User: The surface this antibody covers on its target, the D,D-heptose 1,7-bisphosphate phosphatase from Bacteriovoracaceae, is a patchwork: faces of several helices, the edge of a strand and the loops between them, with greasy spots set among many charged side chains. I'd like to learn what makes a binder better there. Every structure and binding effect we discuss comes from computation; nothing was measured at the bench. Residues are numbered sequentially along each chain.
Target sequence: MHKALFLDRDGIVNIDKGYVYKWEDIIWIEEIFQMIKLANERGYKVIVLTNQSGIDRGMYTHEDVHTLHQKMHAFLAGKNLKVDDWFYCAEMDSELRKPRPGMLILARDKHDIDLTQSFMIGDKPSDVFETDGKFVGPSTLLVEGNYDLKDAHTKERVKVFKDHAKILEELKKVL
Starting antibody, heavy and light variable domains: VH: QVQLVQSGAELKKPGSSVKVSCKASGYSSTSYSINWVKQAPGQGLEWIGRIYPYYDFAHYNQDFKDKATLTVDKSTNTAYMELSSLRSEDTAVYYCARYDRRRFGDWGQGTLVTVSS VL: DIQMTQSPSTLSASVGDRVTITCKASENVGKSLSWYQQKPGKAPKLLIYGASKLHTGVPSRFSGSGSGTDFTLTISSLQPDDFATYYCGQNKNLSSTFGQGTKVEVK

Structure prediction before any mutation:
């Protein structure tokens, strides 16, 4: 079994401008490069899990997201940074839509991941995956920002950090 | 309208393999999966597994992980289920079904696979 | 695996009867539960999803209720077209299992 670093896209990999789907609109969050590099060096799989309901709302297409992720992947590869997979959910009502665990389960089974030794990085309450006593998700590190995280503070295996630099400091300790 | 059309009935000998097709049309979503369901004569429904065409990733019921192989050909929008090392207990109707928006709303007509010596 | 147990296995009823079929899950499936109708030689047909949501084109005499582990399908006034086998199915966590079925037959 492998360990993974799971990443939300908007607000973690790139700055969240709302419904980002064009390559020219990507502004990287610089700390992500070091997070990916650390995960690569420590043998963690790096996997992006993103809700993209803009497709269901008719704002952009599946091809837009595929093209964007291909360009983001190539850009990171040019920096010798490996992202092992990219998952998205186009639908507002789907088992794949975070916080439902569908994308996480797909990634787990495709890449043979031990979720109990894995981490999820996010900035939204939806980045804390649903559990029910038998399903155990990854440890979740959340960055403060535009979303109310008050309820997340009380959950086991969830930590909230001031900024991305503080998350990187934590990752240096726990990866 | 989403429509799932399966390949025709198969008569097979024990120890052989069979590949059943499920051609899909009328899709508007990419988060769907194509699922396969077994119904042995006079029996209920048993889920075999699913495949997500855009990820080309398959999920299996553990009881079928060594029996079934799920694939997809995106150029023809066709899903396939291959059953290996056929035995008499593999005799069943096999359905494909599309799972989307939290439901199995679309089903193929079924494919009878008969395994007899 | 999440086991799904239906009751009863067979039910005799007359046109106009109120029919109730139950389904019990071996663990909490939330509202990730659907009901299907199947007639001999035909594919299953979706009736209810999300435990209680009526699928498009399904008559309003069909209703579903429940959450967690205990679920009910109700046919408020049985019609001739409703003699069939009914299955519940759970879809929690990208895994699917079906109940063993309930045959509704003419009394």
């Amino acid at each position: 079994m492998h360990k993974a670093l799971f990443l939300d896209r908007d607000g973690i990999v790139n700055i969240d401008k709302g419904y980002v789907y064009k390559w020219e609109d990507i502004i990287w969050i610089e700390e992500i490069f070091q997070m990916i590099k650390l995960a690569n060096e420590r043998g963690y799989k790096v996997i992006v899990l993103t809700n993209q309901s803009g497709i269901d709302r008719g704002m952009y297409t599946h091809e837009d997201v595929h093209t964007l992720h291909q360009k983001m992947h190539a850009f990171l590869a040019g920096k010798n940074l490996k992202v092992d997979d990219w998952f998205y959910c186009a639908e507002m009502d789907s088992e794949l839509r975070k916080p439902r665990p569908g994308m996480l389960i797909l990634a787990r089974d495709k890449h043979d991941i031990d979720l109990t030794q894995s981490f999820m990085i996010g900035d939204k309450p939806s980045d804390v995956f649903e559990t029910d006593g038998k399903f155990v998700g990854p440890s979740t590190l959340l960055v403060e920002g535009n979303y109310d995280l008050k309820d997340a503070h009380t959950k086991e295996r969830v930590k909230v950090f001031k900024d991305h630099a503080k998350i990187l400091e934590e990752l240096k300790k726990v990866l | 309208q989403v429509q799932l059309v399966q390949s025709g009935a198969e008569l097979k000998k024990p120890g052989s393999s069979v590949k059943v097709s499920c051609k899909a049309s009328g899709y508007s979503s990419t988060s769907y999966s194509i699922n396969w369901v077994k119904q042995a004569p006079g029996q209920g429904l048993e889920w075999i597994g699913r495949i997500y065409p855009y990820y080309d990733f398959a999920h299996y019921n553990q009881d079928f992980k060594d029996k079934a192989t799920l694939t997809v050909d995106k150029s023809t929008n066709t899903a396939y289920m291959e059953l290996s090392s056929l035995r008499s207990e593999d005799t069943a109707v096999y359905y494909c079904a599309r799972y989307d928006r939290r439901r199995f709303g679309d089903w193929g007509q079924g494919t009878l696979v008969t395994v007899s010596s | 695996d999440i086991q799904m147990t239906q009751s009863p296995s067979t039910l005799s009823a007359s046109v106009g009867d109120r029919v109730t079929i139950t389904c019990k899950a071996s663990e909490n499936v939330g509202k990730s539960l659907s009901w299907y109708q199947q007639k001999p030689g035909k594919a299953p047909k979706l009736l209810i999803y999300g435990a209680s949501k009526l699928h498009t084109g399904v008559p309003s005499r069909f209703s579903g209720s429940g959450s967690g582990t205990d679920f009910t399908l109700t046919i408020s006034s049985l019609q001739p077209d409703d003699f069939a086998t009914y299955y519940c199915g759970q879809n929690k966590n990208l895994s699917s299992t079906f109940g063993q079925g309930t045959k509704v037959e003419v009394k």
Would you be able to tell me whether pairing heavy-chain D100K, in CDR-H3, with light-chain N93W, in CDR-L3, damages the interface?

Advisor: No, the pair likely benefits binding, so both mutations are carried forward. In the starting design, heavy-chain D100 sits near the target's E91, negative beside negative. K100 lies against E91 instead, with a charge that suits it. Light-chain N93 touches only the target's I105, whereas W93 reaches P101, I105, T131, D132 and F135. A plausible reason is that a broad aromatic ring covers more of this mixed surface, but the two mutations came together, so neither can claim the gain.

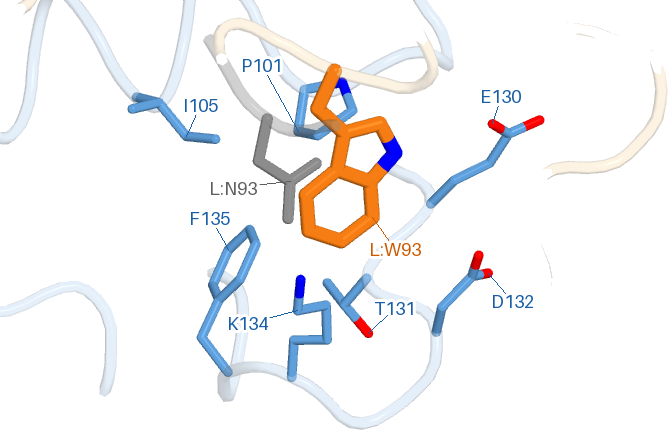
Light-chain N93W near the target's P101, I105, T131, D132 and F135, with the old side chain in gray, the new one in orange and the target's residues in blue. In every panel, a dashed line is a polar contact in that particular model; only those that persist from model to model count as bonds in the text.

User: Now CDR-H2. Say whether heavy-chain Y52F/Y54W hurts or helps binding.

Advisor: Neither, by prediction; the best design so far stays as it was. Y52 hydrogen-bonds to the target's E95 and rests against L96 and L106. F52 has no hydroxyl, so that bond goes, and only the L96 contact remains. At the next site, Y54 and W54 both lie against the target's H62. Perhaps the aromatic surface that survives at both positions is enough to offset the losses.

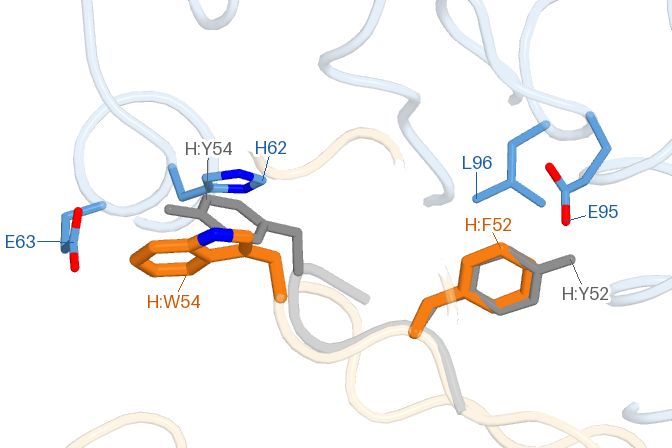
Heavy-chain Y52F and Y54W near the target's H62, E95 and L96, with the old binder laid onto the new pose.

User: If we introduced light-chain E27Y, in CDR-L1, should we expect the binder to improve?

Advisor: No, expect no meaningful change, so E27 stays. E27 forms a salt bridge with the target's K134. Y27 gives up that charge pairing, but its side chain hydrogen-bonds to K134's backbone and its ring lies against D132 and K134. One kind of polar contact seems to stand in for another.

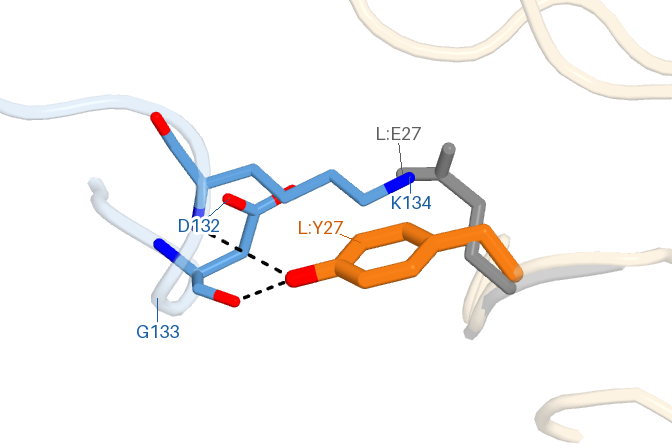
Light-chain E27Y near the target's D132 and K134, with the old binder laid onto the new pose.

User: Is the heavy-chain Y52F/Y55N variant, both in CDR-H2, an improvement over the best design so far?

Advisor: No, it's predicted to be a step backward, and neither mutation is kept. F52 loses the hydrogen bond to the target's E95 but still rests against L96 and L106. Y55 changes more: its ring lies against F87 and L96, and its side chain hydrogen-bonds to the backbone of Y88. N55 is left with only faint contact with F87 and L106. Asparagine is probably too small and polar for this greasy spot. Y52F also appeared in a design that held level, which points toward Y55N, though this pair can't prove it.

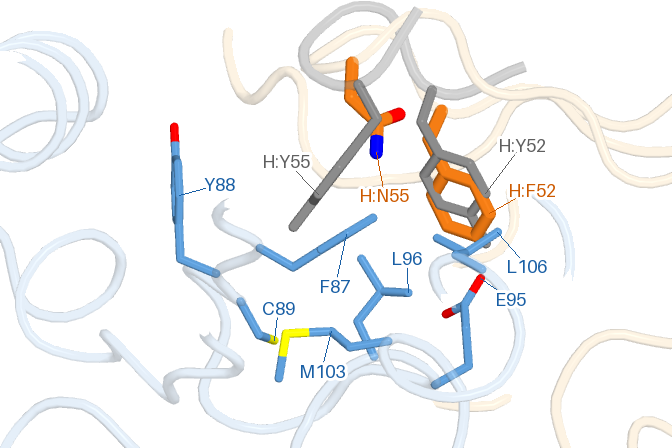
Heavy-chain Y52F and Y55N near the target's F87, Y88, E95, L96 and L106.

User: Is the effect of heavy-chain S31E/F57W on affinity positive, negative or null? The first is in CDR-H1, the second in CDR-H2.

Advisor: Null, as predicted, and the best design so far is unchanged. S31 touches the target's E91, while E31 lies against H62 instead. F57 sits against L106, D109 and K110; W57 keeps L106 and K110, gives up D109 and picks up F87. Swapping one large aromatic for another likely preserves most of what position 57 offers.

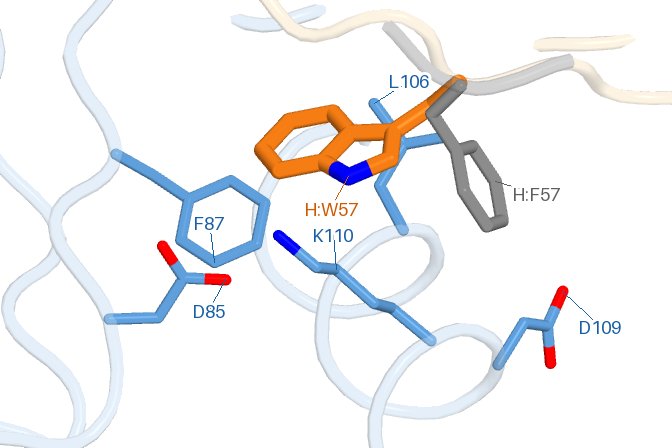
Heavy-chain F57W near the target's F87, L106, D109 and K110.

User: Would heavy-chain S29E, in CDR-H1, together with light-chain L94G, in CDR-L3, damage the interface?

Advisor: Yes, binding likely suffers, so both are dropped. Heavy-chain position 29 has no lasting contact with the target as either serine or glutamate. Light-chain L94 fills a greasy patch made by the target's G102, I105 and L106, and G94 leaves it, with just a faint touch on E95. The lost side chain is the likelier cause, although the mutations weren't separated.

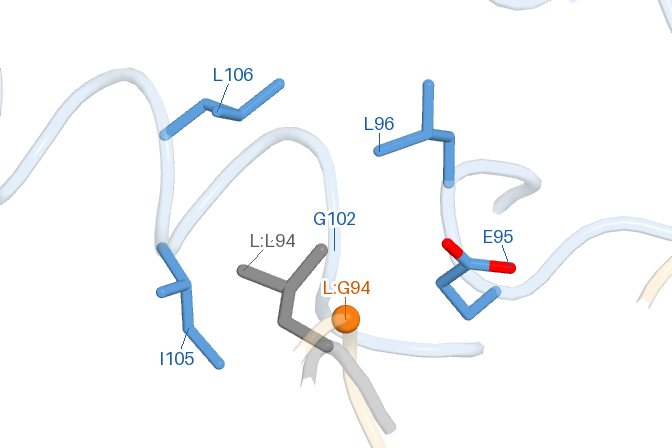
Light-chain L94G near the target's E95, G102, I105 and L106.

User: Say whether heavy-chain Y99R/R101P, both in CDR-H3, hurts or helps.

Advisor: Neither, according to the prediction, and neither mutation is carried forward. Y99 rests against the target's E95, and R99 forms a salt bridge with it. R101 pairs with D56 and lies against D93; P101 keeps only the D93 contact. Nearby, heavy-chain R102 also loses its salt bridge with D93. The new charge pair at E95 may roughly pay for those lost elsewhere.

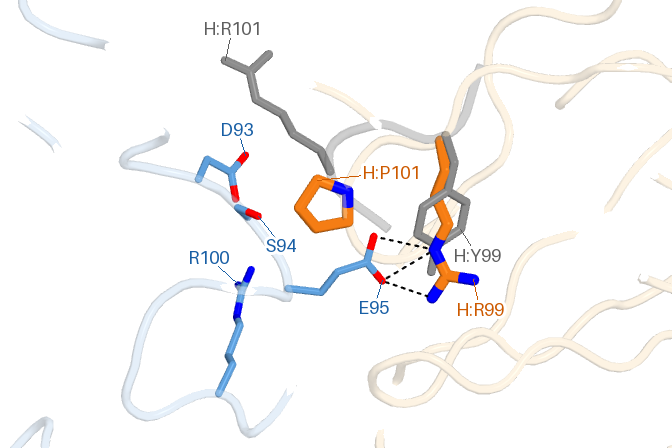
Heavy-chain Y99R and R101P near the target's D93 and E95, with the old binder laid onto the new pose.

User: Should we expect the binder to improve if we introduced heavy-chain R102Q, also in CDR-H3?

Advisor: No, expect no meaningful change; R102 remains. R102 has a salt bridge with the target's D93 and lies along S94, E95 and R100, but its positive charge is also close to that of R100. Q102 hydrogen-bonds to D93 and keeps contact with E95. Losing the salt bridge may be balanced by easing the repulsion from R100.

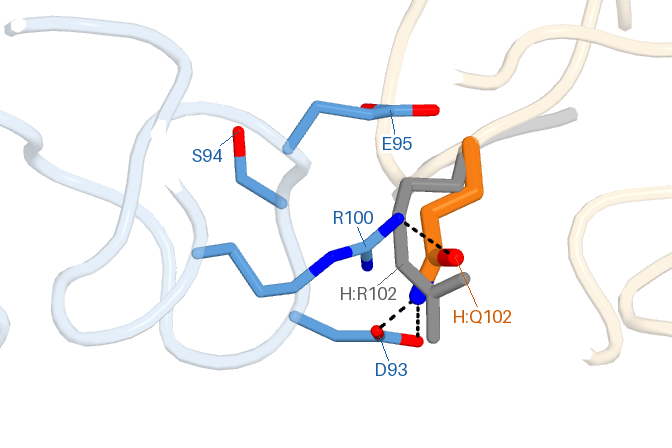
Heavy-chain R102Q near the target's D93, S94, E95 and R100.

User: Is heavy-chain Y52L/R101M, one mutation in CDR-H2 and one in CDR-H3, an improvement over the best design so far?

Advisor: No, the prediction is a step backward, and the best design so far stands. L52 loses Y52's hydrogen bond to the target's E95 and its contact with L106, keeping only L96. M101 still touches D93 but can't form R101's salt bridge with D56. Losing both an aromatic ring and a positive charge plausibly costs binding, but the share of each is unknown.

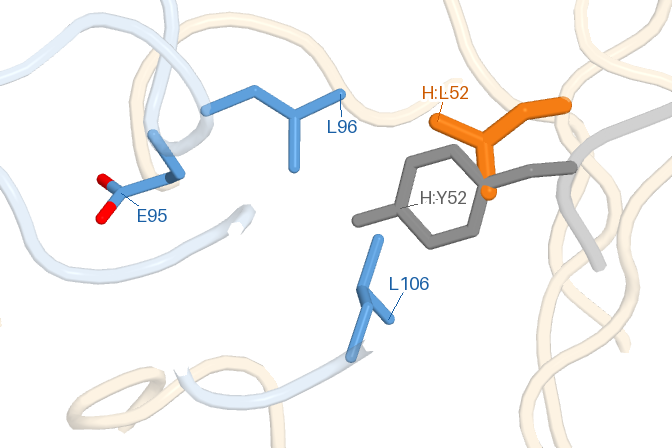
Heavy-chain Y52L near the target's E95, L96 and L106.

User: Is the effect of heavy-chain Y99F, in CDR-H3, with light-chain K31Y, in CDR-L1, positive, negative or null?

Advisor: Positive, by prediction, and both mutations join the best design so far. The direct contacts don't explain why. Y99 and F99 both rest against the target's E95, and light-chain position 31 has no lasting contact before or after. The changes appear elsewhere: light-chain W93 gains a hydrogen bond and surface contact with E130, and heavy-chain Y32 now lies against E91. Which mutation matters, if not both, is open.

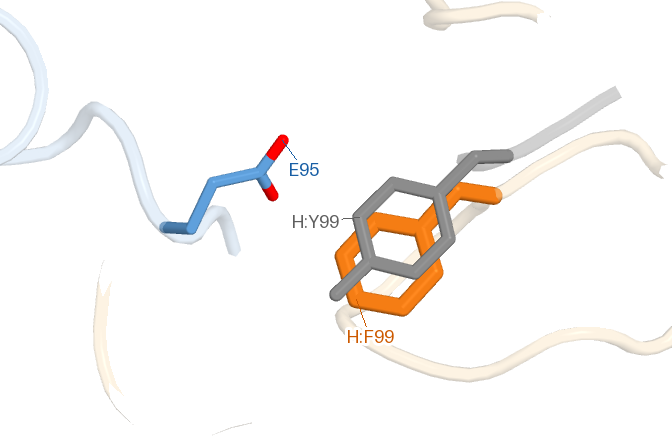
Heavy-chain Y99F near the target's E95.

User: Would heavy-chain S31F, in CDR-H1, damage that interface?

Advisor: No, it likely benefits binding, and F31 is carried forward. S31 only grazes the target's H62, A90 and E91, while F31 settles against H62 and E63. Its neighbors shift too. Y54 leaves H62, hydrogen-bonds to H66 and touches Y88, and Y55 gains a hydrogen bond from its own backbone to K110. Y32 loses its contact with E91. Since this mutation was made alone, the predicted gain belongs to it, probably because a large aromatic fills space that serine leaves open.

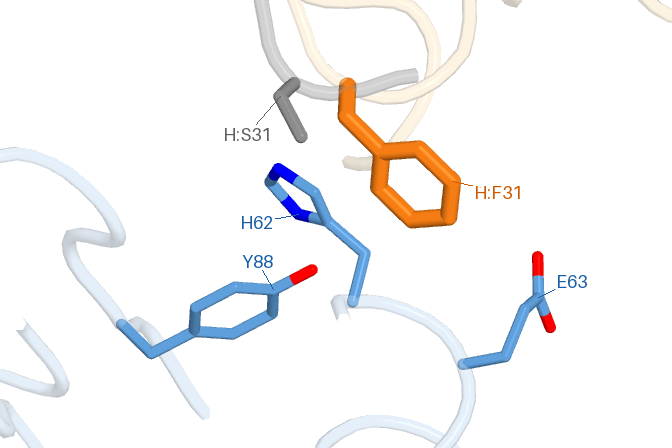
Heavy-chain S31F near the target's H62, E63 and Y88, with the old binder laid onto the new pose.

User: With F31 in place, say whether heavy-chain Y54W, in CDR-H2, hurts or helps.

Advisor: Neither, as predicted, so Y54 stays. W54 keeps the contact with the target's Y88 but loses both the hydrogen bond to H66 and the contact with it. Around it, Y55 gains L96, while H59 loses its hydrogen bond to D109 and K100 its contact with E91. The ring at position 54 seems to matter more than which aromatic supplies it.

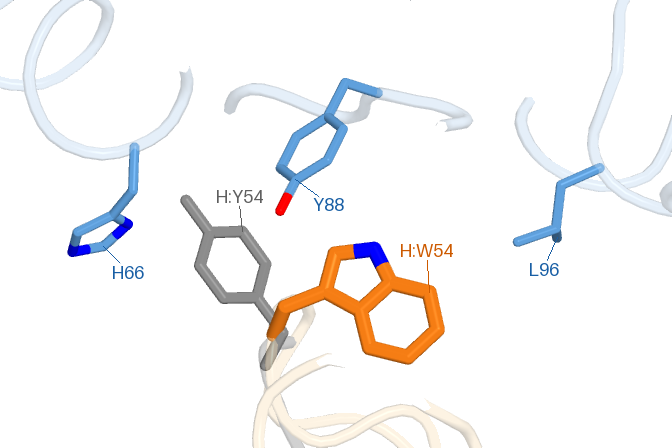
Heavy-chain Y54W near the target's H66 and Y88.

User: If we introduced heavy-chain F31L, should we expect the binder to improve?

Advisor: No, expect a decline; F31 is kept. L31 still touches the target's H62 and gains Y88, but it loses E63. Y55's backbone hydrogen bond to K110 and K100's contact with E91 disappear as well. Leucine is greasy but smaller and not aromatic, so grease alone probably isn't enough here.

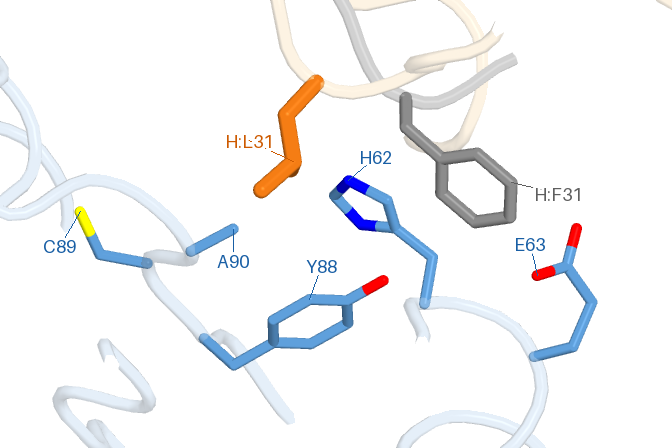
Heavy-chain F31L near the target's H62, E63 and Y88.

User: Is the heavy-chain Y55G variant, in CDR-H2, an improvement over the best design so far?

Advisor: No, it's predicted to be a step backward, and Y55 stays. Y55 rests against the target's F87, its side chain hydrogen-bonds to Y88's backbone, and its own backbone hydrogen-bonds to K110. G55 keeps no lasting contact. With no side chain, glycine can't replace the ring or its hydroxyl, which likely explains the decline.

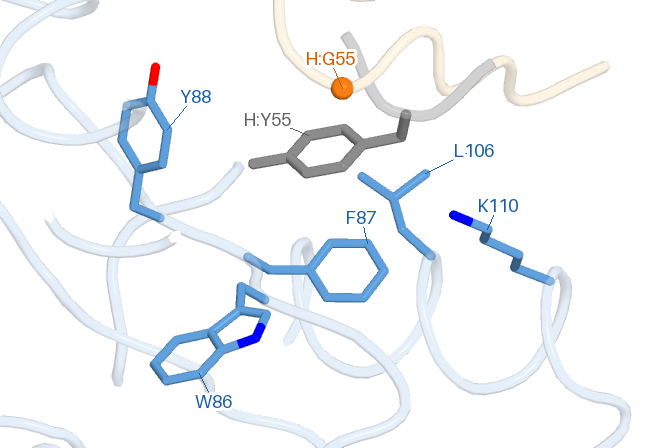
Heavy-chain Y55G near the target's F87, Y88 and K110.

User: Which design comes out on top, then?

Advisor: The one carrying heavy-chain S31F/Y99F/D100K and light-chain K31Y/N93W. It is predicted to bind far better than the starting antibody, and its modelled interface is confident, though whether it really binds is unknown.
Best design, heavy and light variable domains: VH: QVQLVQSGAELKKPGSSVKVSCKASGYSSTFYSINWVKQAPGQGLEWIGRIYPYYDFAHYNQDFKDKATLTVDKSTNTAYMELSSLRSEDTAVYYCARFKRRRFGDWGQGTLVTVSS VL: DIQMTQSPSTLSASVGDRVTITCKASENVGYSLSWYQQKPGKAPKLLIYGASKLHTGVPSRFSGSGSGTDFTLTISSLQPDDFATYYCGQNKWLSSTFGQGTKVEVK

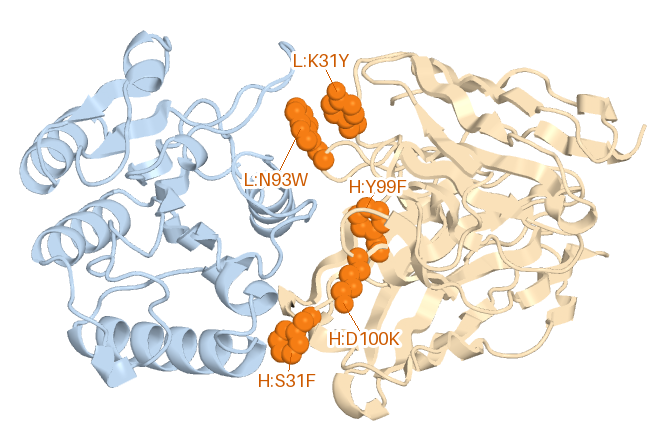
The whole complex, with the target in pale blue, the binder in pale orange and the side chains that differ from the start as orange spheres.

User: So what does this target want from a binder?

Advisor: The predictions favor aromatic rings over its greasy and mixed patches. Heavy-chain Y55 is the clearest case, beside the target's F87 and Y88: glycine there is predicted to hurt, and asparagine was part of a losing pair. Heavy-chain position 31 favors phenylalanine over both serine and leucine, near H62 and E63. Position 54 accepts tyrosine or tryptophan, and position 57 seems to accept phenylalanine or tryptophan.

On the light chain, keep L94 against G102, I105 and L106, since its loss to glycine came with a decline, if not in isolation. W93 spans the neighboring surface and belongs to a winning pair.

Charge should complement the target's acidic spots. K100 suits E91 better than aspartate on simple charge grounds, though its own share of the gain is unproven. Some polar contacts look replaceable: glutamine does as well as R102 near D93, and tyrosine as well as light-chain E27 near K134.

What to avoid is shrinking the central aromatics, above all Y55 and F31. Be wary, too, of giving up Y52's ring and R101's charge together, as that pair of losses is predicted to weaken binding.